Designing a minibinder against a ketopantoate reductase domain

The starting design is a 65-residue minibinder with two strands and a helix. It lays its second strand alongside a strand of the target, a ketopantoate reductase C-terminal domain-containing protein from Komagataeibacter.

Target: AVMGGTCFIVSKLDAQGRIVQTGSLPRLSVGERDGRDTPAARSIAEILSGPGFETVCSTHILQDMWDKWVLLASLGSICCLMRGTVGDVATQPAGQAFAQAVIHECAATAAAAGYPLRDATLKSTVSLLTKTDSTLTSSMFRDLLQGAPVEAQQIIGDLVRRARVHQIPTPLLDLADLNLRVYEQQRHA

Starting design: MRVRLSAHSIPGGGNGGQSMLVLFIEIEDDDDDDDRLEALLELRDEIQEAIDEFKRKVAEYRRNQ

Backbone model:
């Protein structure tokens, strides 16, 4: 059996810059790729649960993972192409329109693959990635600034390949993919 | 059993700042594999380490202001 899993953890800082611990454990989701609720999936969830996090079964694990993939690919493309934080981009003329265009390319690819983002998820992704006071950045961009290897193929390159299979035009993702491939070649030189 | 874990941290946030961690996991489960439980327990430990590293990095971001 082939199973997927995903976890999304948010950490906040208080006024003194200390991590605010919530009362609930982080939650990891696992599930059969076809959405079946199986004893095998439940057994794996029980084994994977630890003292520091809980694991639950999802009957829509691929949708859960595509939602996060759209977020990561959008964020990575925005920050790497423009070499700045979300807020750096969003405060510029045309910056919010650019960020929205990137998100819509990723979301269109997900929809063509069978995993359209729900309206609420799309709205919250757009809101997150267009906030003018945001210091959000991508780990890909941070790695790029440090001259480190960047996981561009797994997040952006694979999404471009999926877009081609479904004949979805993704000129902005194409540029991000090209940008990161050039970076990776120069890093090895 | 084959397992893959990838971890993607999203540092930062504006006023009231939030940092985020995304994990992706792929599991190829063979029910009659002798090392199945050991592989799952190792994956559990890797997940916990990823969470712990993320929390440490969040604390470091503030100190390096």
């Amino acid at each position: 059996a082939v199973m997927g899993g995903t976890c999304f953890i948010v950490s906040k800082l208080d006024a003194q810059g200390r991590i605010v611990q919530t009362g609930s454990l982080p939650r990891l989701s696992v599930g059969e790729r076809d959405g079946r609720d199986t004893p095998a999936a439940r057994s794996i969830a029980e084994i994977l649960s630890g003292p520091g996090f809980e694991t639950v079964c999802s009957t829509h694990i691929l949708q859960d993972m595509w939602d996060k993939w759209v977020l990561l690919a959008s964020l990575g493309s925005i920050c790497c192409l423009m070499r700045g934080t979300v807020g750096d981009v969003a405060t510029q003329p045309a910056g919010q329109a650019f960020a929205q265009a990137v998100i819509h390319e990723c979301a269109a690819t997900a929809a063509a693959a069978g995993y359209p983002l729900r309206d609420a998820t799309l709205k919250s992704t757009v809101s997150l990635l267009t906030k003018t006071d945001s210091t959000l950045t991508s780990s890909m961009f941070r790695d790029l600034l440090q001259g480190a290897p960047v996981e561009a193929q797994q997040i952006i390159g694979d999404l471009v390949r999926r877009a081609r299979v479904h004949q979805i035009p993704t000129p902005l993702l194409d540029l991000a993919d090209l940008n990161l491939r050039v970076y990776e070649q120069q890093r090895h030189a | 059993m084959r397992v893959r874990l990838s971890a993607h941290s999203i540092p930062g946030g504006g006023n009231g700042g939030q940092s985020m961690l995304v994990l992706f996991i792929e599991i190829e489960d063979d029910d009659d594999d002798d090392d199945r439980l050991e592989a799952l327990l190792e994956l559990r430990d890797e997940i916990q380490e990823a969470i712990d590293e993320f929390k440490r990095k969040v604390a470091e971001y503030r100190r390096n202001q």

Backbone hydrogen bonds join binder residues 19 to 29 to target residues 1 to 11. The binder's H8, I10, V22 and F24 meet the target's helices around L72, its loop reaches target T135 and T137, and its helix covers target I44, I47, L48 and F53. All structures and effects described here come from computation, not from experiment. Edits always refer to the binder, and each step begins from the current lead, the best design up to that point.

1. What happens with S19I+F24A+L37F? The modelled interface deteriorates sharply. The binder's new I19 adds packing on target S11, L13 and I19, and F37 still meets target I47. But alanine at 24 cannot fill the space where the ring lay against target M65, K68, W69 and L72, and the binder's loop loses hydrogen bonds to target T135 and T137. The missing ring is a plausible cause, though it is not tested alone.

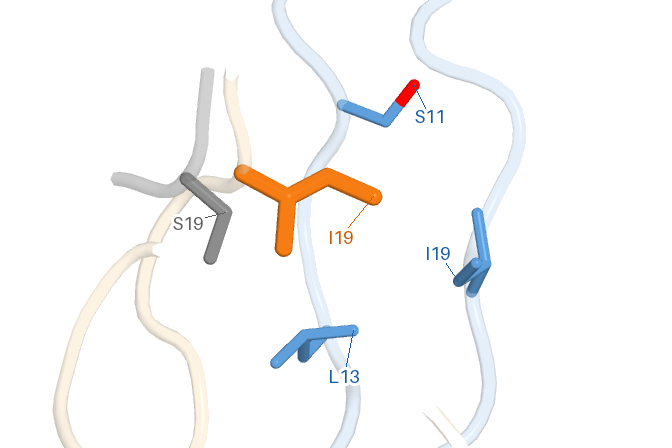
S19I beside target S11, L13 and I19, with the old side chain gray, the new one orange and target residues blue. Throughout, dashed lines are the polar contacts of just the one model drawn; the description keeps to bonds found in a majority of the models.

2. How does P11L+L23I fare? The modelled interface improves, and this design becomes the current lead. Both positions keep their partners: target T137 and R142 for residue 11, and T6 and C7 for residue 23. The gains lie nearby, as binder S9 hydrogen-bonds to target R142 and binder I10 reaches target L136. Removing proline may let the loop settle, while branched isoleucine suits a strand; either could be responsible.

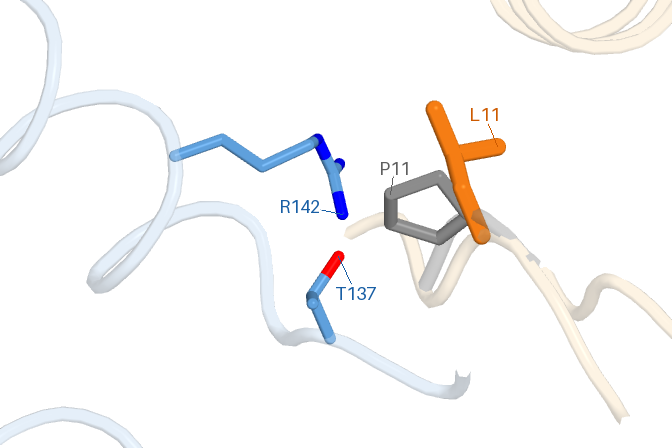
P11L with target T137 and R142.

3. Does V22I+I25V make a difference? The modelled interface is essentially unchanged, so the lead stays. Binder I22 touches target F8, K68 and L72, as valine did. The shorter V25 loses target L28 but keeps its backbone bond to target G5. Both positions seem to tolerate a small exchange between strand-friendly hydrophobic residues.

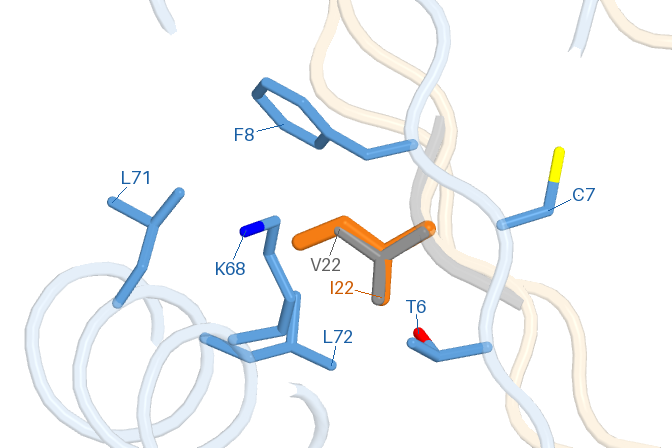
V22I among target F8, K68, L71 and L72.

4. What comes of I23D+L41R? A large deterioration of the modelled interface follows, and the binder shifts position. D23 gives up the hydrogen bonds to target T6 and C7, binder S19 unpairs from target S11, and R41 only grazes target I47. Both edits put charge where hydrophobic side chains sat. Aspartate is the likelier culprit, since it forms strands poorly and falls in the middle of the pairing.

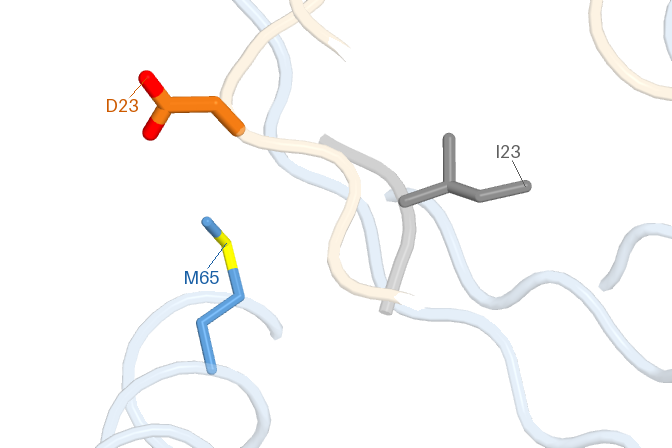
I23D near target M65, with the old binder laid onto the new pose.

5. What about L41I+Q48V? The modelled interface holds about level, and neither edit is kept. Binder I41 no longer rests on target I47. V48 still lies against target F53, but has no amide to bond with the backbone of target G52. Neither lost contact appears essential.

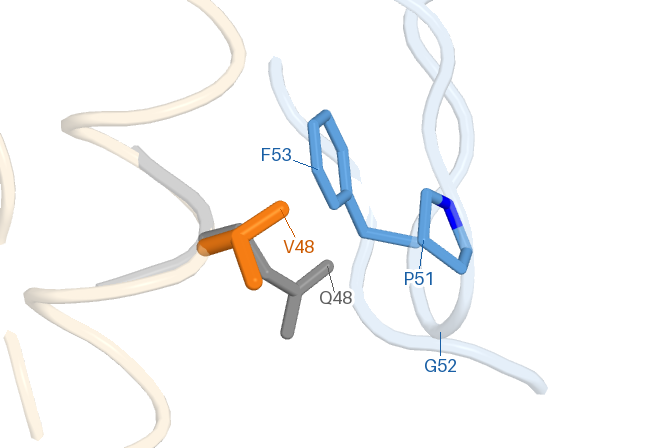
Q48V beside target P51, G52 and F53.

6. Where does Q18P+M20F+V22I take the design? The modelled interface stays much as it was, as does the lead. Binder F20 covers the same hydrophobic patch as methionine: target F8, V10, L128 and L136. P18 keeps target V10 but leaves K12, and binder residues 10, 22 and 24 slip off target L72. A ring evidently fits at 20, without an overall gain in this combination.

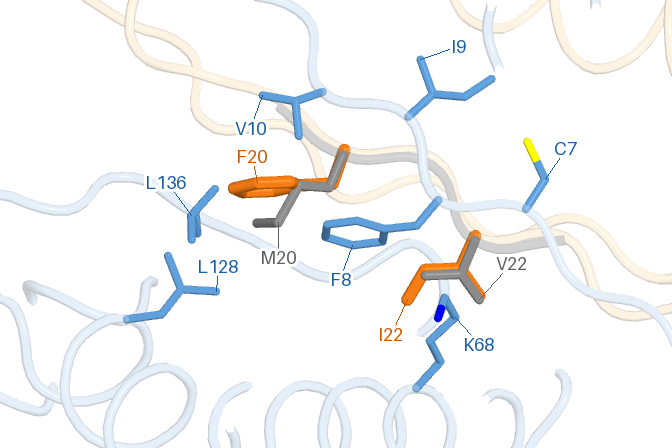
M20F and V22I with target F8, V10, K68, L128 and L136.

7. What is the effect of S6T+H8D+R36Y? The modelled interface deteriorates. Binder T6 gains a hydrogen bond to target Q154 and D8 gains one to target S139, while Y36, like the arginine before it, hardly reaches the target. The contacts do not explain the decline. One possibility is the cost of holding aspartate's charge against hydrophobic target L72 and I155.

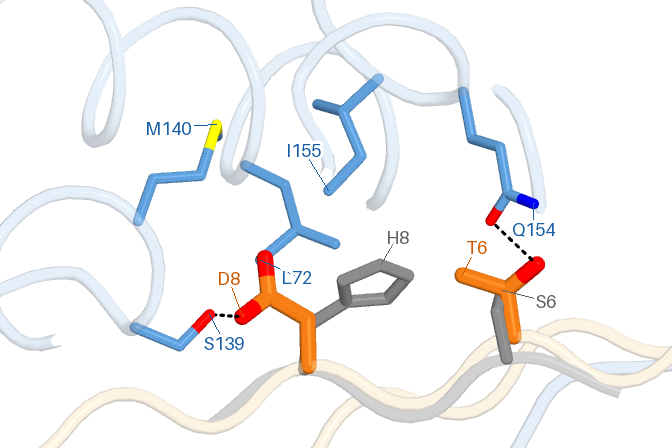
H8D and S6T with target L72, S139, Q154 and I155.

8. How does the design respond to S9D+V22W+R44Y? Here the modelled interface deteriorates. Binder D9 trades serine's hydrogen bonds to target R142 for a salt bridge, and Y44 keeps arginine's partners while adding a bond to the backbone of target G52. However, W22 loses target F8, and binder M20 and F24 lose target L136 and W69, respectively. Tryptophan may be too bulky for a site that accepts valine and isoleucine.

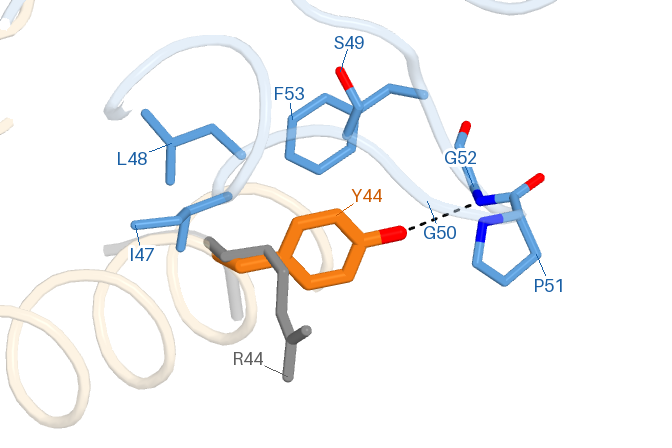
R44Y against target L48, S49, G50, G52 and F53.

9. What does N15P+G17E+M20Y do? It improves the modelled interface and is carried forward as the current lead. Where glycine offered little, binder E17 lies along target S134, T135 and L136, hydrogen-bonding to the serine and threonine, whose hydroxyls suit a carboxylate. Binder G14 and Y61 also gain bonds to that target loop. Y20 keeps target F8, V10 and L128 but leaves L136, and P15 makes no lasting contact. Glutamate offers the clearest explanation, though the edits are not separated.

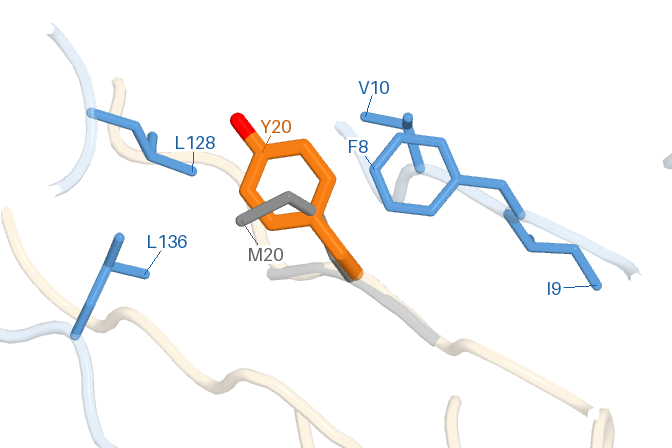
M20Y with target F8, V10, L128 and L136.

10. Does Y20F+V22I+I25L change the picture? The modelled interface barely moves, and the lead stands. Binder F20 keeps tyrosine's partners, suggesting that the hydroxyl is dispensable, and L25 still meets target G5 and L28. As in step 6, binder residues 10, 22 and 24 lose target L72 with little apparent cost.

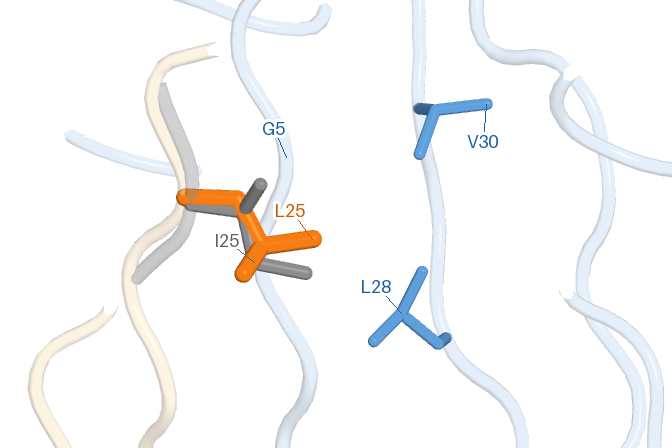
I25L near target G5, L28 and V30.

11. What follows from F24L+I47V? There is no real change in the modelled interface, so the edits are set aside. Binder V47 still touches target F53. L24 retains target M65 but loses T6, K68, W69 and L72. This refines step 1: the ring itself is not required, although some hydrophobic bulk at 24 may be.

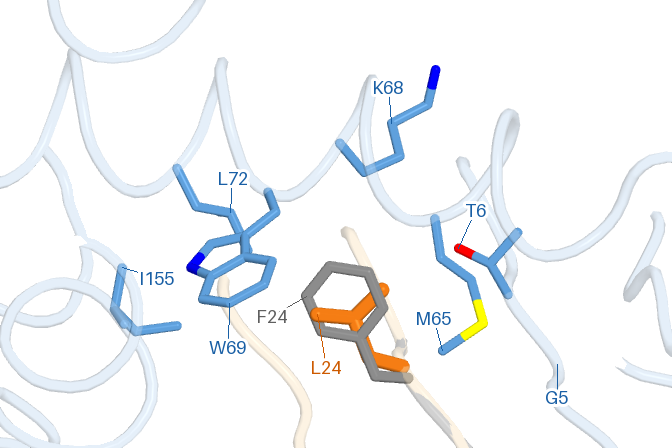
F24L among target T6, M65, K68, W69 and L72.

12. How does G12P+Y20F turn out? The modelled interface deteriorates. Binder P12 and F20 both gain packing on target L136, but binder G14 and Y61 lose hydrogen bonds to target T135. Since Y20F was tolerated in step 10, suspicion falls on proline, which may deny the loop a shape that glycine allows.

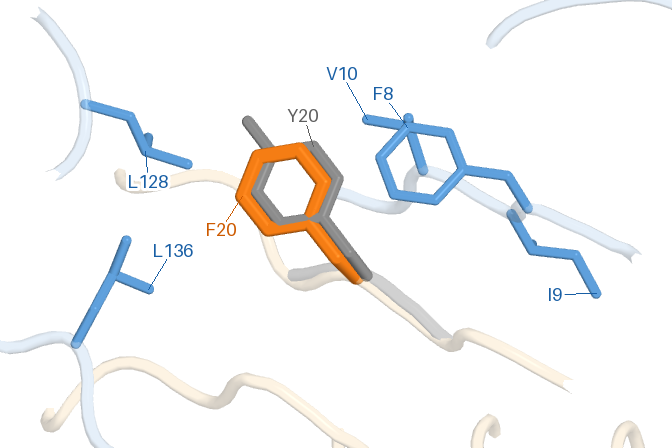
Y20F with target F8, V10, L128 and L136.

13. What results from L11Y+I23W+Y61Q? The modelled interface deteriorates heavily. Binder Y11 keeps leucine's contacts. W23 reaches target I9 but loses the backbone pairing with target C7. Q61 bonds to target R142 instead of T135 and T137, while binder S9 lets go of R142. Crowding at the strand and a weaker hold on the target's loop could both contribute.

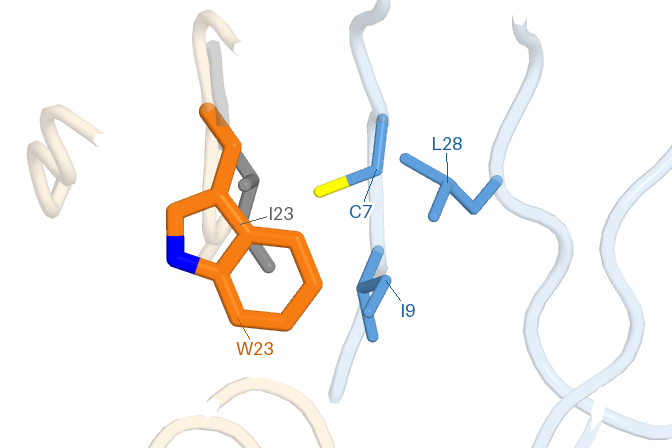
I23W beside target C7, I9 and L28.

14. What happens under R36N+L41A? The modelled interface remains about the same, and the lead is retained. Binder R36 only brushed the target's helix and L41 rested on target I47; neither replacement makes steady contact. Together with step 5, this suggests that position 41 contributes little, and points further toward aspartate as the trouble in step 4.

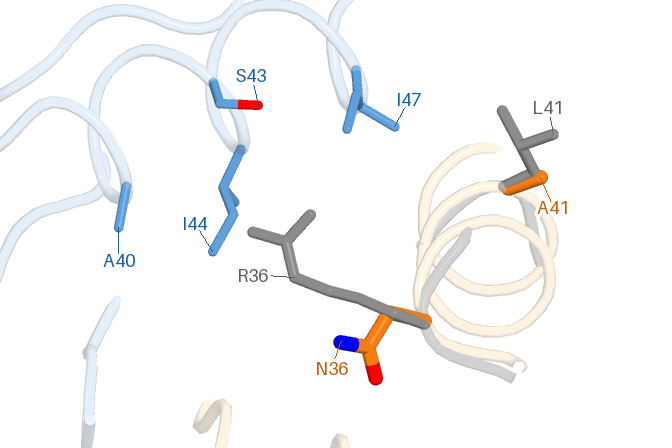
R36N and L41A facing target A40, S43, I44 and I47.

15. Does R44K+Q65L shift the balance? The modelled interface neither improves nor deteriorates appreciably, and the edits are not adopted. Binder K44 still lies on target L48 and F53 and bonds to the backbone of target I47 and S49. Like arginine, it offers a long hydrocarbon stem with a charged tip. Binder L65 adds packing on target T135, while binder L41 and Q48 lose their links to target I47 and G52, respectively.

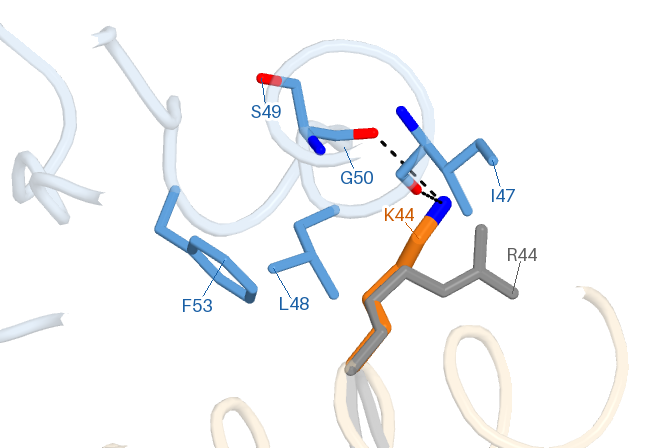
R44K with target I47, L48, S49 and F53.

16. What is the outcome of Q18E+F24L+I47D? The modelled interface deteriorates severely, and the binder is displaced. E18 still meets target V10, but L24 makes only glancing contact and D47 leaves target F53. Binder D29 unpairs from target A1, and binder L37 and L40 come off target I47. F24L was tolerated in step 11 alongside valine at 47, so a charge facing the target's F53 ring is the leading suspect.

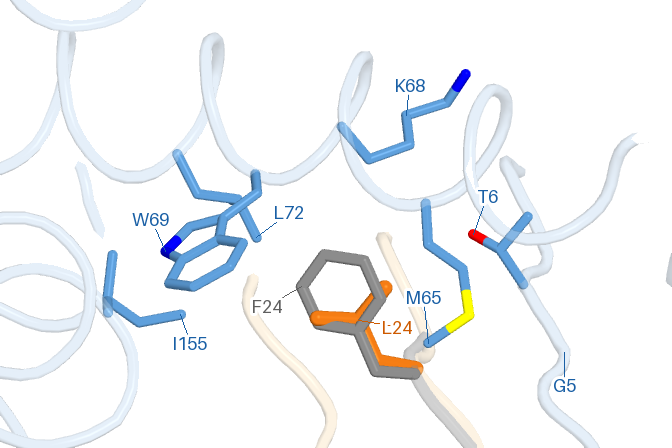
F24L with target T6, M65, K68, W69 and L72.

The best design overall comes from step 9 and carries P11L+N15P+G17E+M20Y+L23I. Its modelled interface is greatly improved over the start and is predicted with confidence.

Final design: MRVRLSAHSILGGGPGEQSYLVIFIEIEDDDDDDDRLEALLELRDEIQEAIDEFKRKVAEYRRNQ

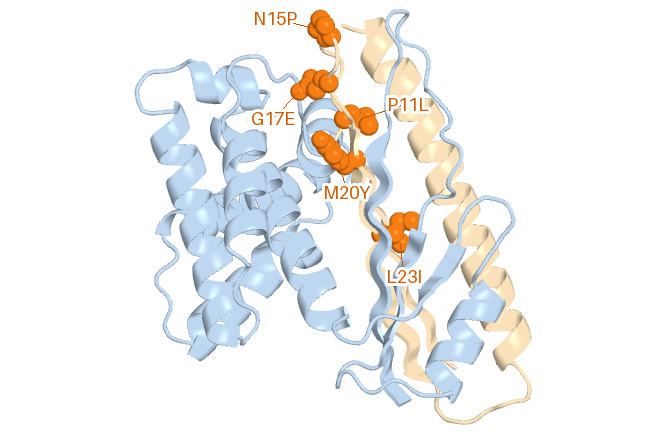
The whole final complex, with the target pale blue, the binder pale orange and side chains that differ from the start as orange spheres.

What does this target want from a binder? The predictions favor an unbroken strand paired with target residues 1 to 11, carrying moderately sized hydrophobic side chains: valine or isoleucine at binder 22, isoleucine or leucine at 23, and any of the three at 25. They accept phenylalanine or leucine at 24, and methionine or an aromatic ring at 20, over target F8 and V10.

They also favor a polar grip on target residues 134 to 142, supplied by binder S9, E17 and Y61 and by the backbone of a glycine-rich loop, with H8 and I10 packed against target L72. On the binder's helix, position 47 is best kept hydrophobic against target F53, and arginine or lysine serves at 44, while 36 and 41 appear forgiving.

The predictions argue against aspartate on hydrophobic surfaces (binder 8, 23 and 47), tryptophan at 22 or 23, alanine at 24 and proline at 12. Each was tried only alongside other edits, so these cautions remain inferences.